Fitting a minibinder to a partly oily, partly charged surface

How does a small protein cover exposed hydrocarbon while also accommodating the charged groups beside it? That is the problem posed by this site on a bacterial phosphomevalonate dehydratase small subunit-like domain-containing protein, where leucines, isoleucines and phenylalanines lie among acidic side chains.

The target sequence: MSEQPRIDHGPQLHMAKGRVLVGGHAQAPLCATRNMISFWGGYDPATGVIIDRHHPLNGEDLTNRIFALPKGKGSSTGSAVLLDALHNGHAPAGIILNKVDEIIALGVVIFDEFFGQKIPVVQLENDDFEMLFSASSASISEDGTVTLYE

The starting binder, with 70 residues and three helices: DDDFEEKFEELAKLVKEFEDGDEEEREEALEDIKKILRSVDNPEEKEEFFRLVKELLRFLEEEEERERRR

Predicted complex (target, then binder):
Amino acid sequence: MSEQPRIDHGPQLHMAKGRVLVGGHAQAPLCATRNMISFWGGYDPATGVIIDRHHPLNGEDLTNRIFALPKGKGSSTGSAVLLDALHNGHAPAGIILNKVDEIIALGVVIFDEFFGQKIPVVQLENDDFEMLFSASSASISEDGTVTLYE
Amino acid sequence: DDDFEEKFEELAKLVKEFEDGDEEEREEALEDIKKILRSVDNPEEKEEFFRLVKELLRFLEEEEERERRR
């Protein structure tokens, strides 16, 4: 029997209904940014660390954290890079987007088909997305409900 | 052998349909993508297929980037 690690959330701050791109559940510390990132070259799937030296989150380890970002940067999506991170065990616990990014979702779906494991990917509208920056941790439910905690 | 090549050709077509389609077309392409992925059940072949699928996605993303710069 396996259990997900428990996280000690602070007080509940907000609850939002997201659009589900990939269903699943997660609860984890939150790493959120308003800056786009290219998974291609800006993120190291072997370590889970943001390596873009110009990104505000440079040096942050996304492994098993919920990662929130507006969308992928540019046309080079990170499906292959995300697949590597998932396979290596260094992927985020879940992904929250401000704009729909189907290529990120496709990468997670492909991994699920090969290995029977997936992480939730949801999209939040502007007002709900902005609440992320007041939160330290989050949970994502199968139906796309995102709960934010201080 | 040639079986993987046929799967990759169809997969590449489906990924482009997924990227270019409306919501209904994306869902249809996704279901067909899943069928191709599930067609390789042998564990050793599945690992090799996974590596090749990653390289295909990398190739398609790089090709699309080159086209945009024109």

Nothing here is measured: the structures are computed, and every effect on binding is a judgement drawn from a predicted interface. Each variant is built on, and compared with, the reference, meaning the best design up to that point. Mutations are always in the binder, and the residues they contact belong to the target.

1. Q: What does F18R/R38H/E65S do? Phe18, in helix 1, rests against the target's Glu102 and Leu106. Arg38, in helix 2, forms a salt bridge with Glu113, and Glu65, in helix 3, grazes Ser75.

A: The result is a large predicted loss, with no reliable placement of the binder. Putting a charge beside Leu106 and removing a salt bridge could both contribute.

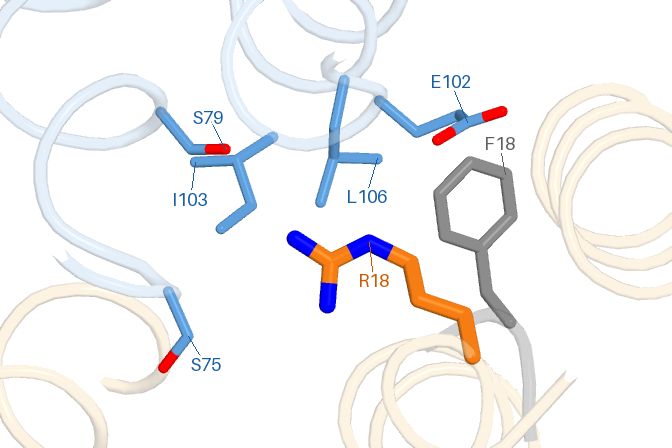
F18R near target Ser75, Ser79, Glu102, Ile103 and Leu106, with the old side chain gray, the new one orange and the target's residues blue. Each close-up shows one of several predicted models, with close polar atoms joined by dashes; the text counts only contacts that most of the models share.

2. Q: How does V15W/L37M fare? Val15 only brushes the target's Leu106, while Leu37 sits against Ile110, Glu113 and Phe114.

A: The modelled interface deteriorates. Trp15 reaches Ser79, Ile103 and Leu106, and Met37 keeps the leucine's partners. These contacts do not explain the loss, but they show that touching more of the target need not help.

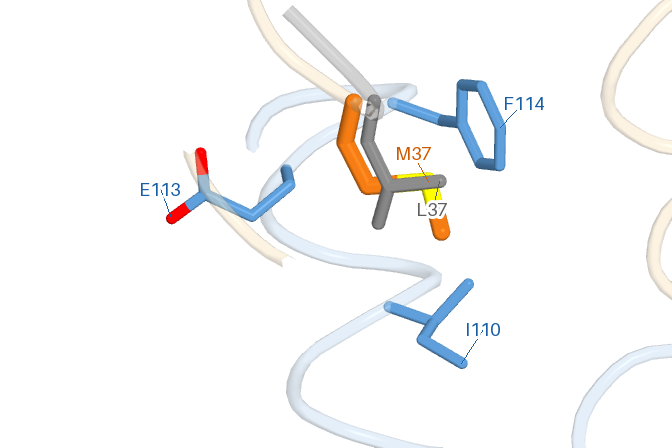
L37M with target Ile110, Glu113 and Phe114.

3. Q: What follows from K34A/E47Y? Lys34 lies along the target's Glu113, and Glu47 lightly touches His87 and Phe115.

A: Predicted affinity decreases sharply. Ala34 still meets Glu113, but Tyr47 finds no lasting partner. The binder's Phe50 loses target Phe111, and its Glu23 comes close to the like-charged target Glu102. Despite a new salt bridge from binder Glu27 to target Arg19, the overall fit appears disturbed.

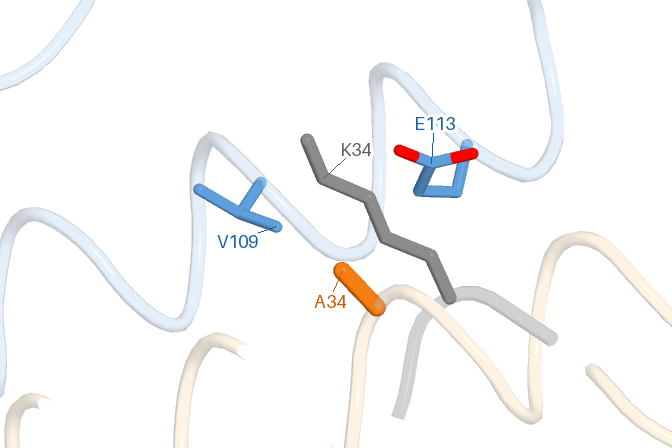
K34A with target Val109 and Glu113.

4. Q: What is the effect of R26H/E65K? Arg26 both leans on the target's Glu102 and forms a salt bridge with it, while Glu65 skims Ser75.

A: The pair is predicted to destabilize the complex. His26 stays against Glu102 without the salt bridge, Lys65 just reaches Trp40, and binder Phe50 loses Phe111. A shorter, mostly neutral histidine is plausibly a poorer partner for the carboxylate.

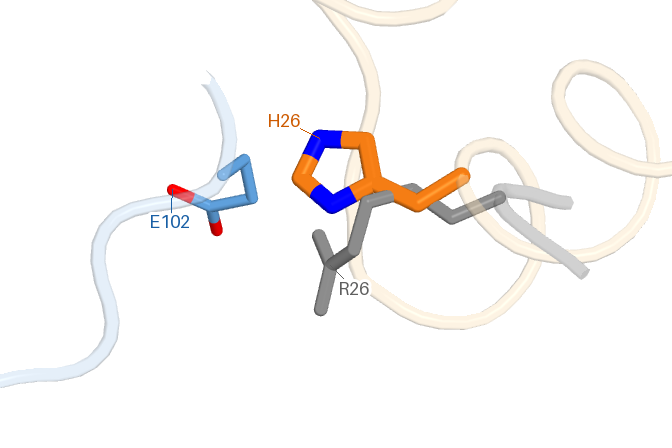
R26H with target Glu102.

5. Q: Where does E19K/F50L/E62R lead? The binder's Glu19 contacts target Ile103, and Glu62 contacts Trp40. Phe50 nestles among Leu83, His87, Phe111, Phe114 and Phe115.

A: It leads to a predicted loss. Lys19 adds a hydrogen bond to Ser76, but Arg62 holds no partner, Leu50 misses Phe111, and binder Val53 loses Phe114. Leucine may fill this aromatic patch less completely than phenylalanine.

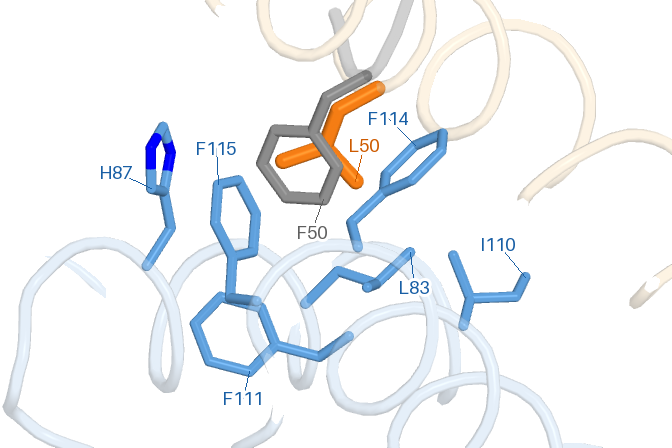
F50L with target Leu83, His87, Ile110, Phe111, Phe114 and Phe115.

6. Q: What happens with F49D/F50D? Both phenylalanines touch the target's Phe114, and Phe50 also meets the rest of that aromatic patch.

A: Predicted affinity is essentially unchanged, but the binder adopts a different pose. Asp49 lies against Ser75 and Ser76, hydrogen bonding to the latter's side chain and backbone, while Asp50 grazes Ile103. This is another arrangement, so it offers no evidence that the aromatic patch accepts charge. The reference stays.

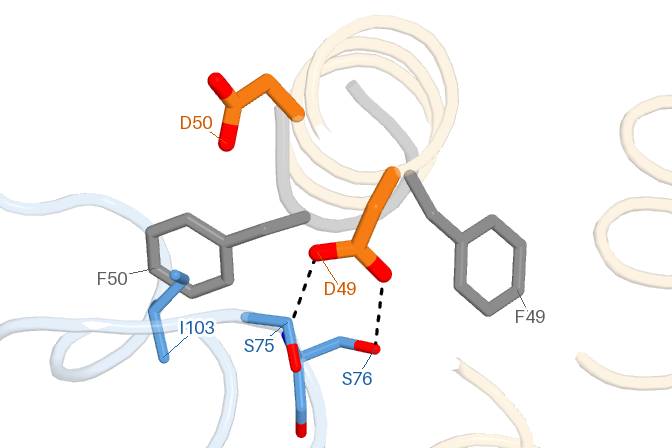
F49D and F50D with target Ser75, Ser76 and Ile103, the old binder laid onto the new pose.

7. Q: And E47K/F49W/F50S? Glu47 sits at the fringe of target His87 and Phe115, Phe49 covers Phe114, and Phe50 occupies the aromatic patch.

A: The modelled interface deteriorates badly, and no trustworthy pose emerges. Serine probably cannot hold the patch, and here no convincing alternative arrangement appears. The other mutations may share the blame.

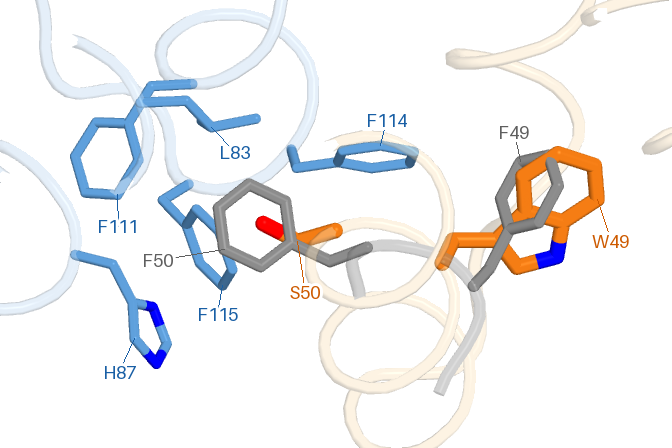
F49W and F50S with target Leu83, His87, Phe111, Phe114 and Phe115.

8. Q: What comes of K34V/R68W? Lys34 adjoins the target's Glu113, and Arg68, near the binder's C-terminus, rests on Ser75.

A: Predicted affinity decreases. Val34 still touches Glu113, whereas Trp68 makes no persistent contact. Losing a positive charge beside the glutamate may matter, as may leaving a large ring without a partner.

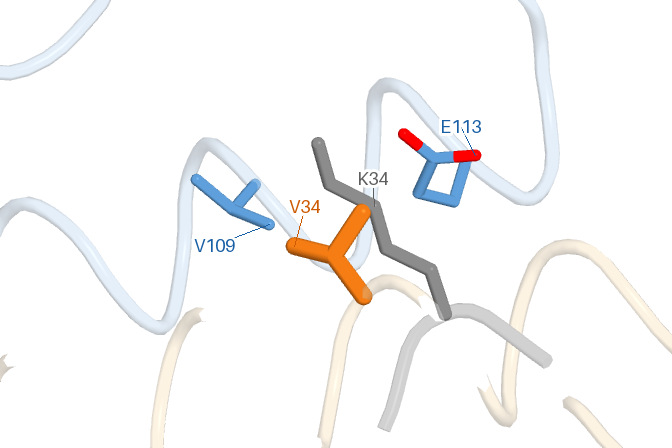
K34V with target Val109 and Glu113.

9. Q: How does the complex respond to F18W/E23M? Phe18 lies on target Glu102 and Leu106, and Glu23 forms a salt bridge with target Arg19.

A: A large loss is predicted, and the binder's position becomes uncertain. Tryptophan may be too bulky here, and methionine cannot form the salt bridge, but their effects are not separated.

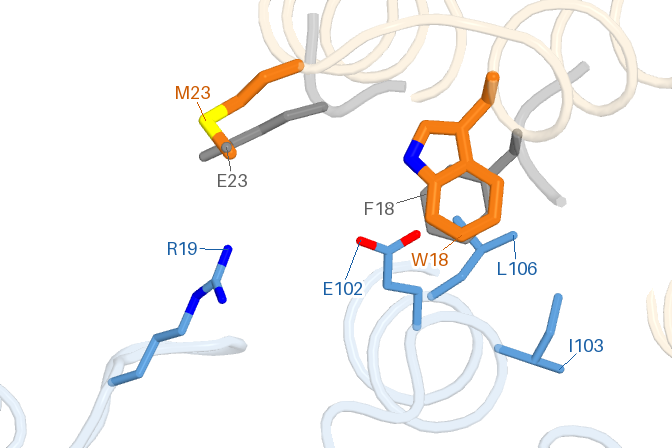
F18W and E23M with target Arg19, Glu102, Ile103 and Leu106.

10. Q: What about F50A/E65Y/R68E, all in helix 3? Phe50 sits in the target's aromatic patch, Arg68 contacts Ser75, and Glu65 brushes the same serine.

A: These mutations are predicted to destabilize the complex severely, leaving no dependable pose. A methyl group would leave much of the patch uncovered, a likely cause, although the other changes could contribute.

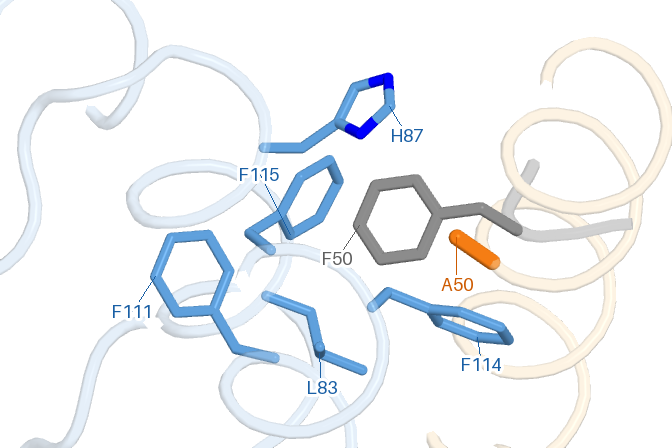
F50A with target Leu83, His87, Phe111, Phe114 and Phe115.

11. Q: What does R26F/L37F/L57A bring? Arg26 pairs with target Glu102, Leu37 meets Ile110, Glu113 and Phe114, and Leu57 lightly contacts Ser79, Leu83 and Ile110.

A: Predicted affinity falls steeply, and the pose shifts. Phe26 touches Glu102 with no salt bridge, Phe37 loses Glu113, and Ala57 only skims Thr77 and Ala80. Binder Phe50, Val53 and Lys54 also lose hydrophobic contacts, suggesting that the reshaped face seats helix 3 less well.

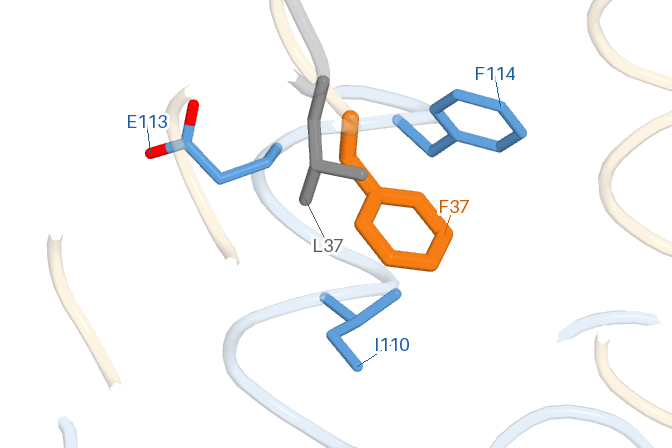
L37F with target Ile110, Glu113 and Phe114.

12. Q: How does K54I/E62L turn out? Lys54 lies against the target's Leu83 and forms a salt bridge with Asp84, while Glu62 touches Trp40.

A: The modelled interface improves, and this variant becomes the reference. Ile54 gives up the salt bridge but covers Ala80 as well as Leu83, and Leu62 has no consistent partner. Binder Glu47 gains a hydrogen bond to His87, and binder Leu57 settles against Ser76, hydrogen bonding through its own backbone. A compact hydrocarbon probably suits Ala80 and Leu83, though neither mutation is tested alone.

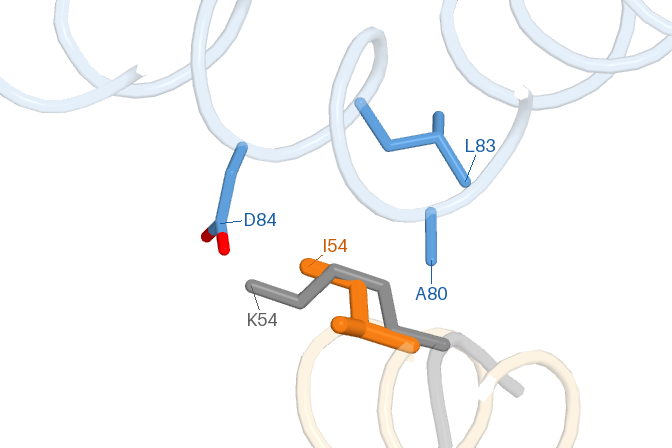
K54I with target Ala80, Leu83 and Asp84.

13. Q: What does L30P/K34Y do to helix 2? Leu30 contacts the target's Val109, and Lys34 contacts Glu113.

A: The predicted loss is large, with no credible docked structure. Proline lacks the backbone NH that a helix needs, so it may distort this segment. Tyrosine also removes the charge beside Glu113.

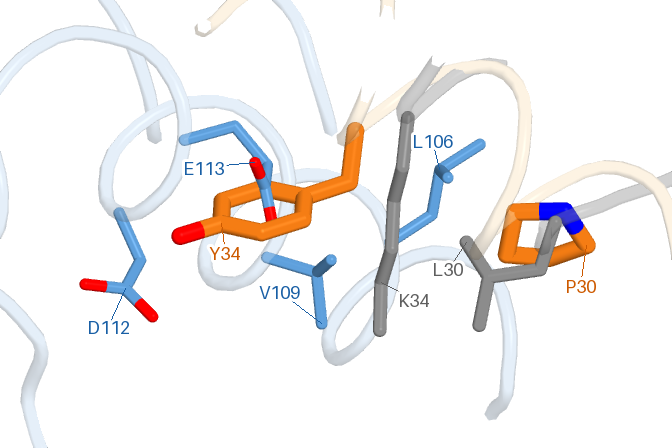
L30P and K34Y with target Leu106, Val109, Asp112 and Glu113, the variant laid onto the earlier design's pose.

14. Q: What results from F18I/I54V? Phe18 rests on target Glu102 and Leu106, and Ile54 on Ala80 and Leu83.

A: The modelled interface deteriorates greatly. Ile18 keeps both partners and adds Ile103, but Val54 hardly reaches Leu83. Binder Glu47 loses its hydrogen bond to His87, and Phe50 loses Phe111. Swapping a flat ring for a branched chain may change how the whole binder sits, though valine's part is unresolved.

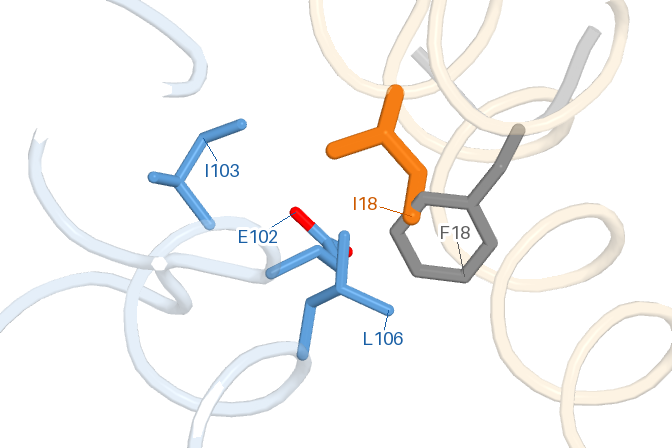
F18I with target Glu102, Ile103 and Leu106.

15. Q: How does F18Y/F49V compare? Phe18 contacts the target's Glu102 and Leu106, and Phe49 contacts Phe114.

A: Predicted affinity decreases. Tyr18 preserves the ring's contacts and adds a hydrogen bond to the backbone of Glu102, while Val49 still touches Phe114. The contacts give no clear explanation, although valine may cover Phe114 less well.

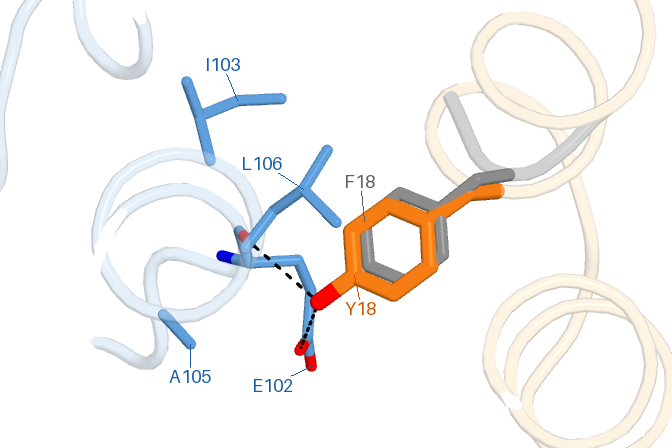
F18Y with target Glu102, Ile103, Ala105 and Leu106.

16. Q: What is the outcome of F18Y/S39K/I54V? Phe18 lies against target Glu102 and Leu106, Ser39 has no regular contact with the target, and Ile54 covers Ala80 and Leu83.

A: The combination is predicted to stabilize the complex and becomes the reference. Tyr18 again hydrogen bonds to the Glu102 backbone, Val54 holds both Ala80 and Leu83, and Lys39 has no lasting partner. Tyrosine's hydroxyl plausibly helps, but no mutation can take sole credit. In hindsight, F18I and F49V are the likelier culprits in the two preceding variants, since their companion mutations are tolerated here.

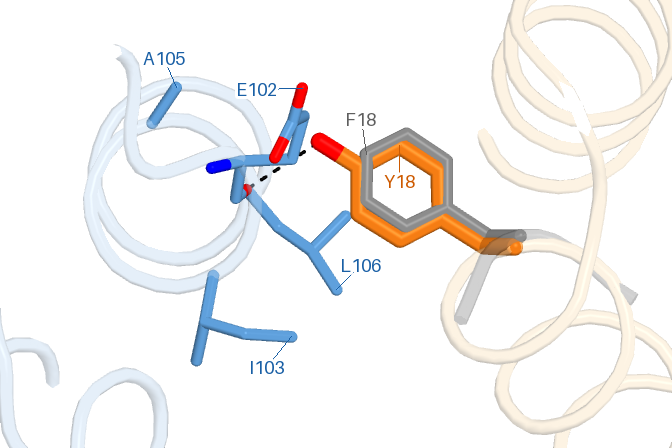
F18Y in this variant, with target Glu102, Ile103, Ala105 and Leu106.

That variant is the best overall. It carries F18Y/S39K/K54V/E62L relative to the start, with a large predicted gain and a confidently modelled interface.

The final sequence: DDDFEEKFEELAKLVKEYEDGDEEEREEALEDIKKILRKVDNPEEKEEFFRLVVELLRFLELEEERERRR

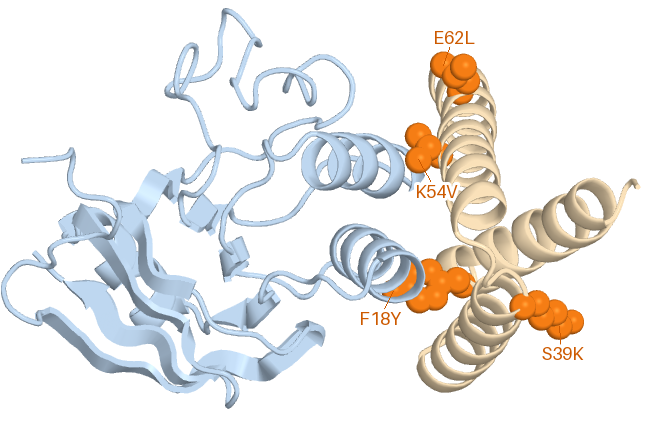
The whole final complex, with the target pale blue, the binder pale orange and side chains that differ from the start as orange spheres.

So what does this target want? In this pose, the predictions favor phenylalanine at binder position 50, against target Leu83, His87, Phe111, Phe114 and Phe115, with Leu37, Phe49 and Val53 also covering Phe114. They favor tyrosine or phenylalanine at 18, over Glu102 and Leu106, and valine or isoleucine at 54, over Ala80 and Leu83. Binder Leu30 covers Val109, and Leu57 lies on Ser79 and Ala80.

Around this hydrophobic center, the favored designs keep binder Arg26 beside target Glu102, Lys34 and Arg38 beside Glu113, and Glu47 hydrogen bonded to His87. The salt bridge to target Asp84 appears dispensable.

The predictions argue against shrinking Phe50 within this pose, placing arginine, tryptophan or isoleucine at 18, removing the positive charges that face the target's glutamates, and putting proline in helix 2. Because every variant combines mutations, these preferences remain inferences about individual positions.